Side-chain changes in a minibinder against a Paenibacillus S1 motif domain-containing protein

The binder covered a mostly helical surface of an S1 motif domain-containing protein from Paenibacillus, where exposed isoleucines lay among glutamates, serines and basic residues.

Target sequence: MQYIKSLFEDEIYYFELDDQRVAYRQIVIAEGQSKVSIAPDFMLAEKEVDFEPDEQIGLIEFEIIWESAISSYRKQWDYYKQQYLPGDSVTGILRMFYPQGCLIQLNEHVYAIADTTTLPEQMNGQPIGVGLTVTGIVSGYDEQNLWVQLDQCTIHS

Starting binder, 68 residues: GKKMRLRLRFDVDGREVEVTVEAENEIEMLEKLIEGFRSLISSGEYSIDIERLLEVAERLLEEERAKQ

A model of the two together, with the target as the first chain:
């Protein structure tokens, strides 16, 4: 992963990028307020990031800014995480596609991540898309993104 | 060599916190960040958010030392 910082239209952008400059995490700071790539903002660049000039930064700077930006959500996360234990069967709604996988809303406050490659490409002749019901098994937690991790996912209509 | 410099500004419990660190490498930078966060806690600036940042810095230091 590479990490960049860029000033654009009086906003400060922080990105975690892969080798193809696809954004995995994002922070935008404007007027002392931050928006992040996870709930509730879901603000993430949809295309390869091409801001020029940008400043290369390290993992340390990115992680500290990230944890600061999400600190208010971590208390809710610690609470809701305990309601979704490894081995539990859970059901939610597919809401969006991220580089990490499919984001599935389990309830008003909690999202899960499922590996897109484990889902069928089509269901009944239709592409897999937003709004479908997904059932999976809790396998762990992504503590960076505050997501429940799901395995063995199946899709319902 | 050029020294590494880190300047962070963020809000913790409705207050702006500024941390500036100059170090020769990532390990030294993390050690200074940890000392800074501990100092904020000791001075009565303690909050769950500062404790979380300290935990993050301690984890990153452990990971960085493991590369050696």
């Amino acid at each position: 992963m590479q990490y960049i910082k860029s000033l654009f239209e009086d906003e400060i952008y922080y990105f975690e990028l892969d080798d193809q400059r696809v954004a995995y995490r994002q922070i935008v700071i404007a007027e002392g307020q931050s928006k992040v790539s996870i709930a509730p903002d879901f603000m993430l660049a949809e295309k390869e990031v091409d801001f020029e000039p940008d400043e290369q930064i390290g993992l340390i700077e990115f992680e500290i800014i990230w944890e600061s930006a999400i600190s208010s959500y971590r208390k809710q996360w610690d609470y809701y995480k305990q309601q979704y234990l490894p081995g539990d069967s859970v059901t939610g709604i597919l809401r969006m596609f991220y580089p990490q996988g499919c984001l599935i809303q389990l309830n008003e406050h909690v999202y899960a991540i499922a590996d897109t490659t484990t889902l069928p490409e089509q269901m009944n002749g239709q592409p897999i898309g937003v709004g479908l019901t997904v059932t999976g098994i809790v396998s762990g937690y992504d503590e960076q993104n505050l997501w429940v991790q799901l395995d063995q996912c199946t899709i319902h209509s | 060599g050029k020294k590494m410099r880190l300047r962070l500004r963020f809000d913790v419990d409705g207050r702006e916190v500024e941390v500036t660190v100059e170090a020769e490498n990532e390990i030294e930078m993390l050690e200074k960040l940890i000392e800074g966060f501990r100092s904020l806690i000791s001075s009565g600036e303690y909050s769950i958010d500062i404790e979380r940042l300290l935990e993050v810095a301690e984890r990153l230091l452990e990971e960085e030392r493991a590369k050696q």

The binder's first strand and helix 1 lay against target I60, E61, I64, I65 and S68, while its helix 2 reached from target L59 to D78. All structures and effects on binding were computed, not measured. Each mutant was built on and compared with the template, the best design up to that point.

(1) With E to D at position 26, L to T at 30 and R to Q at 52, the predicted interface bound worse. In the template, E26 and L30 touched target I60, and R52 formed a salt bridge with target D78. The mutant could not be placed reliably, and the three effects were inseparable.

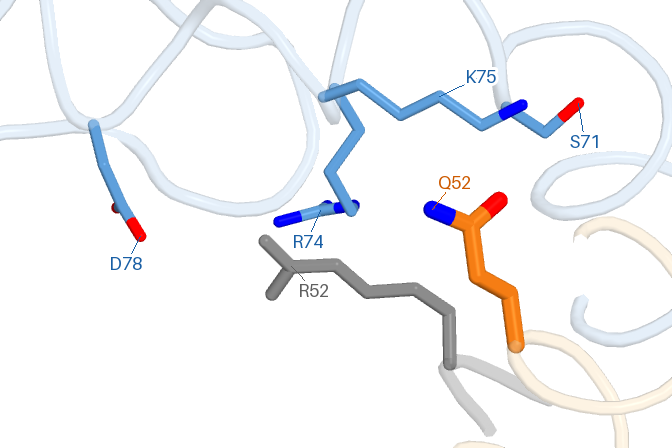
R to Q at position 52 near target S71, R74, K75 and D78, with the old side chain gray, the new one orange and target residues blue. These views use one predicted model apiece and draw its polar contacts as dashes; the text goes by what most predictions agree on, which may be fewer bonds.

(2) L to Y at position 30 yielded a looser predicted binder. The leucine, in helix 1, had rested against target I60. The mutant's placement was uncertain, but a large, polar-tipped ring may have suited this nonpolar spot poorly.

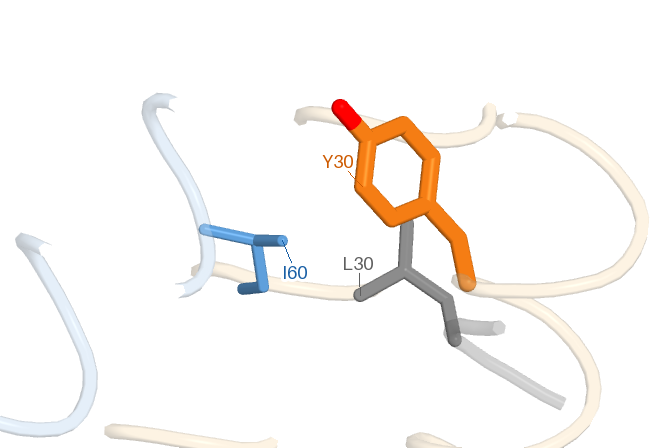
L to Y at position 30, beside target I60.

(3) According to the prediction, I to E at position 48 made the mutant bind far better than the template. In helix 2, a nonpolar contact with target K75 became a salt bridge, plausibly a better use of the lysine's charge. The pose also shifted: binder L6 moved from target E61 to I64 and I65, binder K2 paired with target E55, and binder L8 and F37 left target E61 and I64, respectively. This mutant became the template.

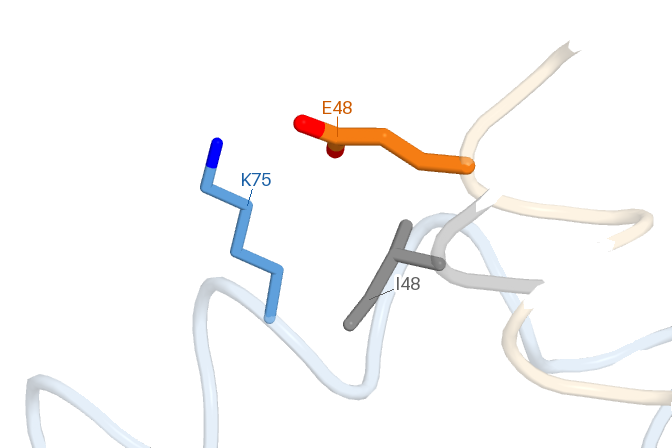
I to E at position 48, beside target K75.

(4) For L to I at position 53, the modelled interface bound far worse. Both side chains touched target E67 and S68, so the contacts did not explain the loss. Isoleucine's branching near the backbone may have fitted helix 2 less well.

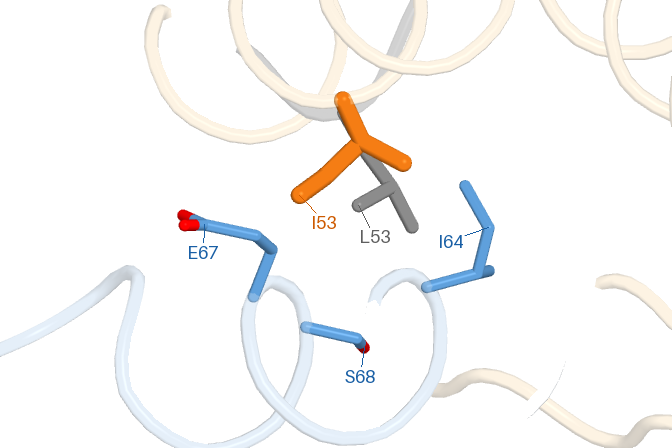
L to I at position 53, with target I64, E67 and S68.

(5) E to K at position 26 yielded a far looser predicted binder. The template's E26, in helix 1, touched target G58 and I60 and hydrogen-bonded to the backbone of I60 and E61. The mutant had no dependable pose. Lysine cannot accept hydrogen bonds from the backbone amides exposed at the start of a helix, a likely reason.

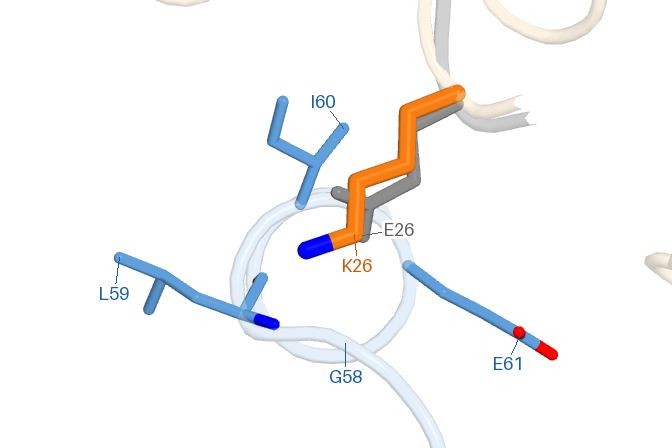
E to K at position 26, overlaid on the template's pose, with target G58, L59, I60 and E61.

(6) The mutant with L to F at positions 8 and 30 and L to K at 33 was predicted to bind far worse than the template. All three leucines had touched target I64, and L30 also met I60. No reliable arrangement emerged; added bulk and charge may together have disrupted this hydrophobic cluster.

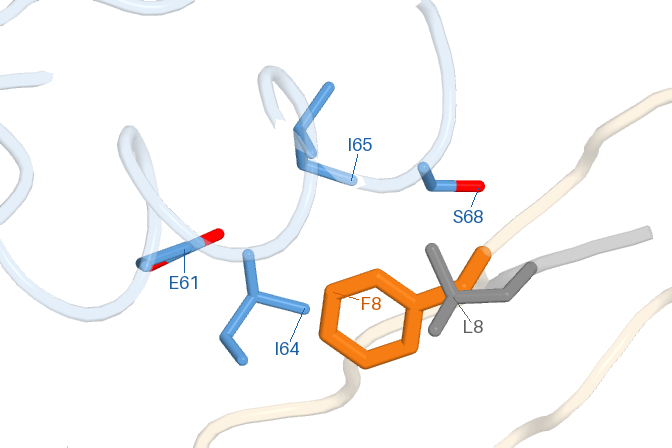
L to F at position 8, overlaid on the template's pose, with target E61, I64, I65 and S68.

(7) For M to H at position 29, the computed interface bound far worse. Methionine had reached from helix 1 to target I60 and E61, whereas histidine only grazed I60. Binder L6 slipped from target I64 and I65 to E61, and binder K2 lost its salt bridge. A flexible, nonpolar chain apparently served better here.

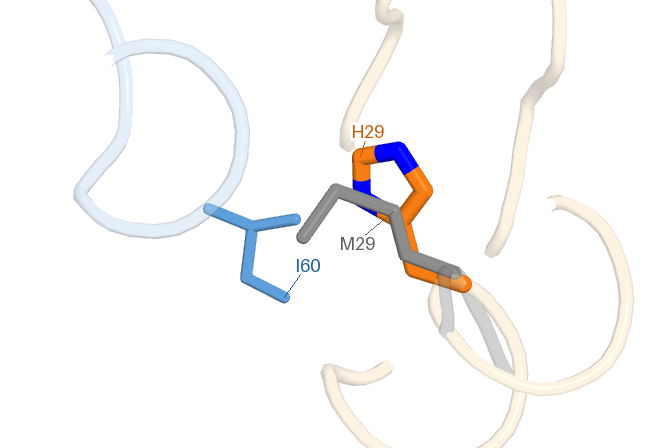
M to H at position 29 near target I60, with the earlier binder overlaid on the new pose.

(8) R to Y at position 52, L to M at 53 and L to Y at 60 yielded a tighter predicted binder. R52 had paired with target D78 but sat close to the like charge of target R74. Y52 instead hydrogen-bonded to target E67 and R74 and lay against them and S71. M53 added target I64 to its contacts with E67 and S68, while Y60 kept target E63 and exchanged I64 for I60. Binder R9 gained target G32, and binder D49 lost its hydrogen bond to target S71. Relief of charge repulsion may have helped, but no change was isolated. All three were carried forward.

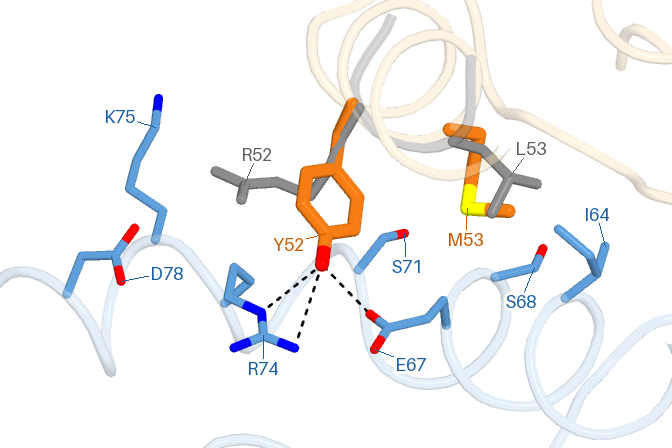
R to Y at position 52 and L to M at 53, with target I64, E67, S68, S71, R74 and D78.

(9) According to the prediction, E to Y at position 64 made the mutant bind worse than the template. The binder's glutamate, late in helix 2, had touched target I60. The ring made no steady contact, so its larger surface apparently went unused.

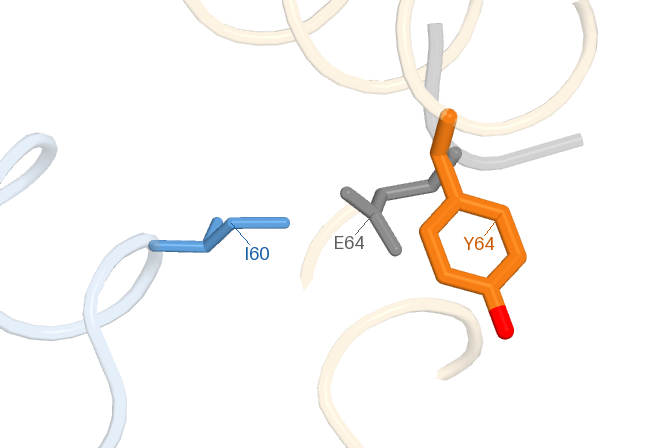
E to Y at binder position 64, beside target I60.

(10) For L to I at position 30, the predicted interface bound far worse. Leucine spanned target I60 and I64, but isoleucine reached only I60. Together with the earlier tyrosine, this suggested that the site required leucine's shape as well as its hydrophobicity.

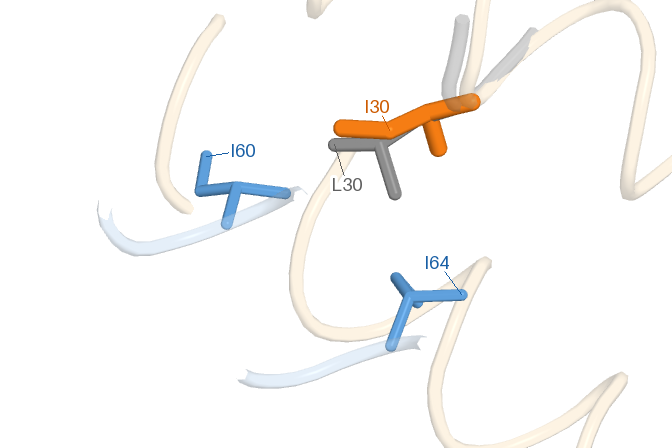
L to I at position 30, with target I60 and I64.

(11) E to W at position 26 yielded a far looser modelled binder. Tryptophan lay against target I60 and E61 but lost the hydrogen bond to the I60 backbone, and binder M29 lost its hold on both residues. As with lysine, the missing acceptor was a likely cause.

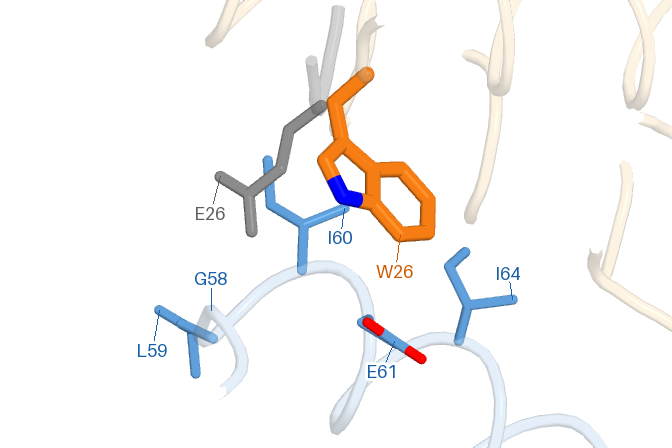
E to W at position 26, with target G58, I60, E61 and I64.

(12) The mutant with M to F at position 4, D to W at 49 and M to E at 53 was expected to bind far worse than the template. M4 had brushed target E61, D49 had touched target S71, and M53 had met target I64, E67 and S68. The new pose was unresolved. A glutamate near target E67 could have been repelled, though either ring might also have contributed.

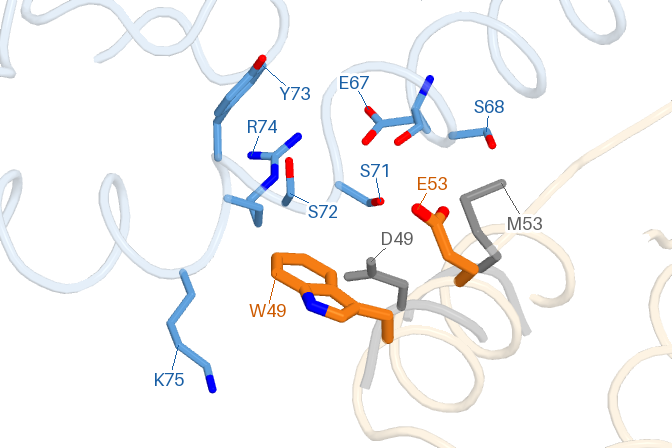
M to E at position 53 and D to W at 49, overlaid on the template's pose, with target E67, S68, S71 and S72.

(13) For L to P at position 8, the computed interface bound far worse. Leucine had touched target I64, whereas proline scarcely reached target S68. Binder R9 gained a backbone hydrogen bond to S68, but binder E26 lost its bond to the target I60 backbone and binder L30 left I64. Proline probably distorted the first strand.

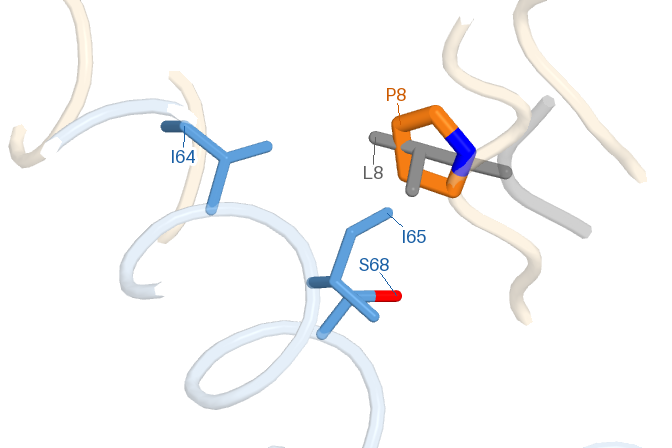
L to P at position 8, with target I64, I65 and S68.

(14) L to W at position 6, L to D at 30 and Y to F at 60 yielded a far looser predicted binder, with no trustworthy pose. L6 had contacted target E61, I64 and I65, L30 target I60 and I64, and Y60 target I60 and E63. A charge at position 30 was a plausible but unisolated cause.

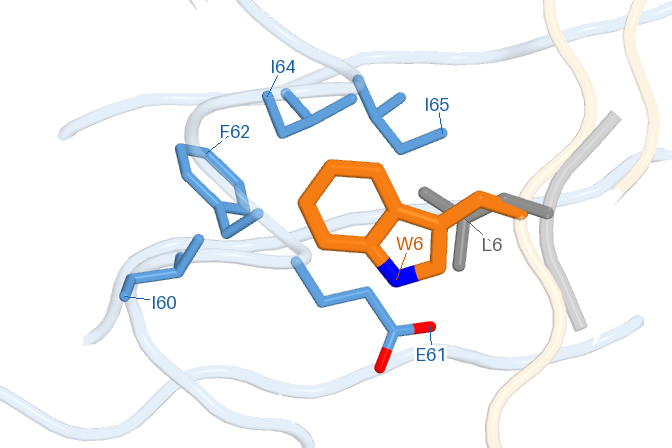
L to W at position 6, overlaid on the template's pose, with target E61, I64 and I65.

(15) According to the prediction, D to Q at position 49 left the mutant binding about as well as the template. Glutamine kept the contact with target S71, hydrogen-bonded to it and reached S72. Such exposed polar contacts may have offered little advantage over water, and the change was not kept.

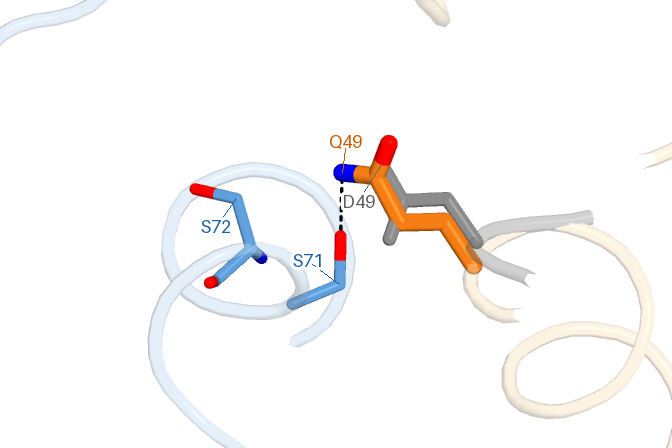
D to Q at position 49, with target S71 and S72.

(16) For M to I at position 4, the modelled interface bound better. Methionine had only skimmed target E61, whereas isoleucine settled against it. However, binder L6 lost target E61 and I64, and binder L8 lost I64, so contacts alone did not explain the gain. Isoleucine's preference for strands may have helped. This mutant became the template.

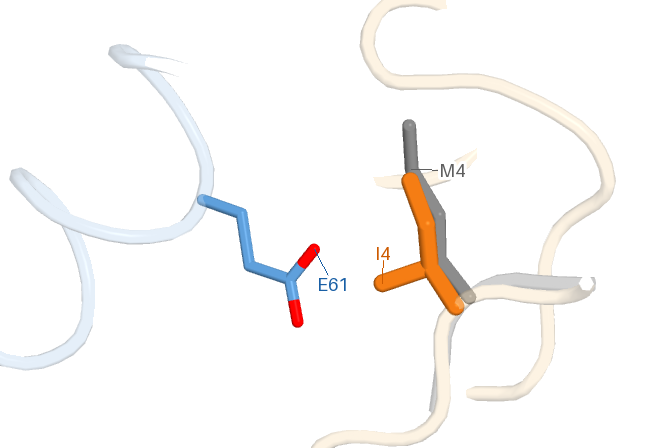
M to I at position 4, beside target E61.

(17) L to I at positions 6 and 30, with Y to E at 52, yielded a far looser predicted binder that could not be positioned reliably. L6 had touched target I65, L30 had spanned target I60 and I64, and Y52 had hydrogen-bonded to target E67 and R74. The change at 30 had already been costly alone, so the others could not be judged.

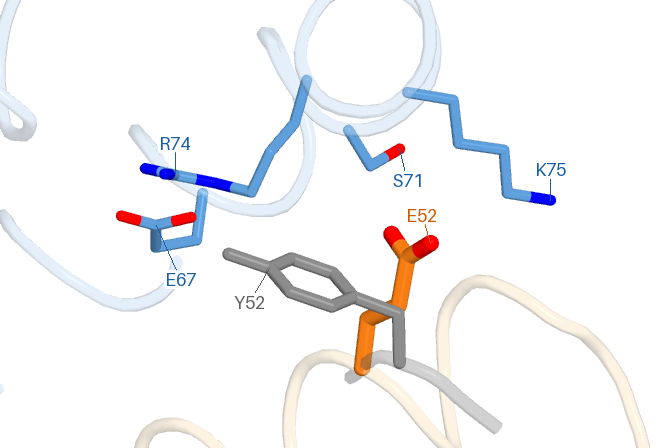
Y to E at position 52, with target E67, S71, R74 and K75.

(18) The mutant with E to P at position 26, A to M at 57 and E to M at 64 was predicted to bind worse than the template. Proline kept none of E26's contacts, including its backbone hydrogen bonds. Binder M57 met target I64 more fully than alanine had, and binder M64 retained target I60, but binder L33 lost I64. The added nonpolar contact seemingly did not offset these losses.

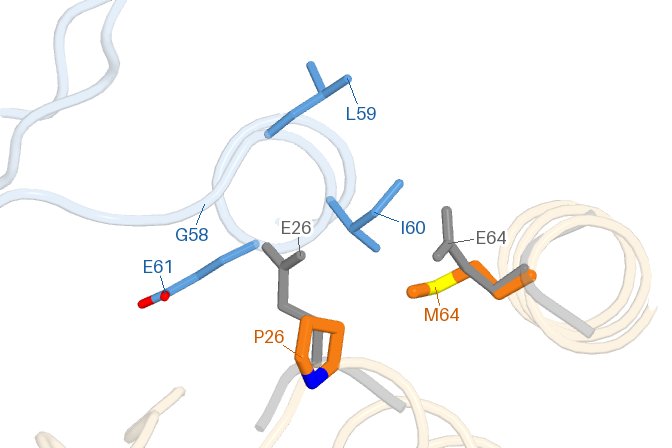
E to P at position 26 and E to M at 64, with target G58, L59, I60 and E61.

(19) With K to Y at position 2, M to K at 29 and A to L at 57, the computed interface bound far worse. In the template, K2 had no steady contact, M29 lay against target I60 and E61, and A57 grazed target I64. The mutant's pose was uncertain. Losing the nonpolar M29 may have mattered, as with histidine, but was not isolated here.

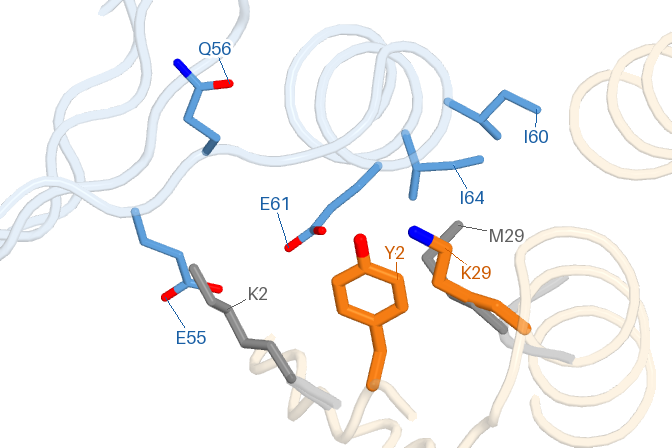
M to K at position 29 and K to Y at 2, overlaid on the template's pose, with target E55, I60, E61 and I64.

The best design was mutant 16, which carried I4, E48, Y52, M53 and Y60. It had a confidently modelled interface and was predicted to bind far better than the start.

Final sequence: GKKIRLRLRFDVDGREVEVTVEAENEIEMLEKLIEGFRSLISSGEYSEDIEYMLEVAERYLEEERAKQ

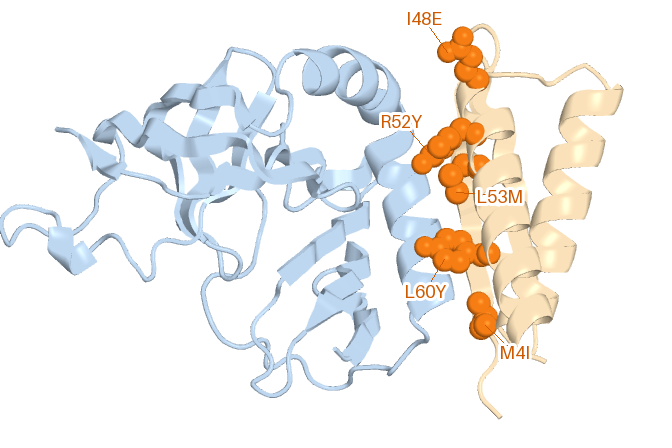
The final complex, with the target pale blue, the binder pale orange and side chains that differ from the start as orange spheres.

The predictions favored nonpolar cover for target I60, I64 and I65, supplied by binder L6, M29, L30 and L33, with I4 against target E61. They favored glutamate at binder position 26, bonded to the backbone of target I60 and E61, and at 48, paired with target K75. Binder Y52, between target E67 and R74, was favored as a set with M53 and Y60, while position 49 accepted either aspartate or glutamine. Changes to avoid, on these predictions, were any loss of E26 or L30, histidine at 29, isoleucine at 53, proline at 8 and tyrosine at 64. Combinations that put charge into the hydrophobic cluster also fared poorly.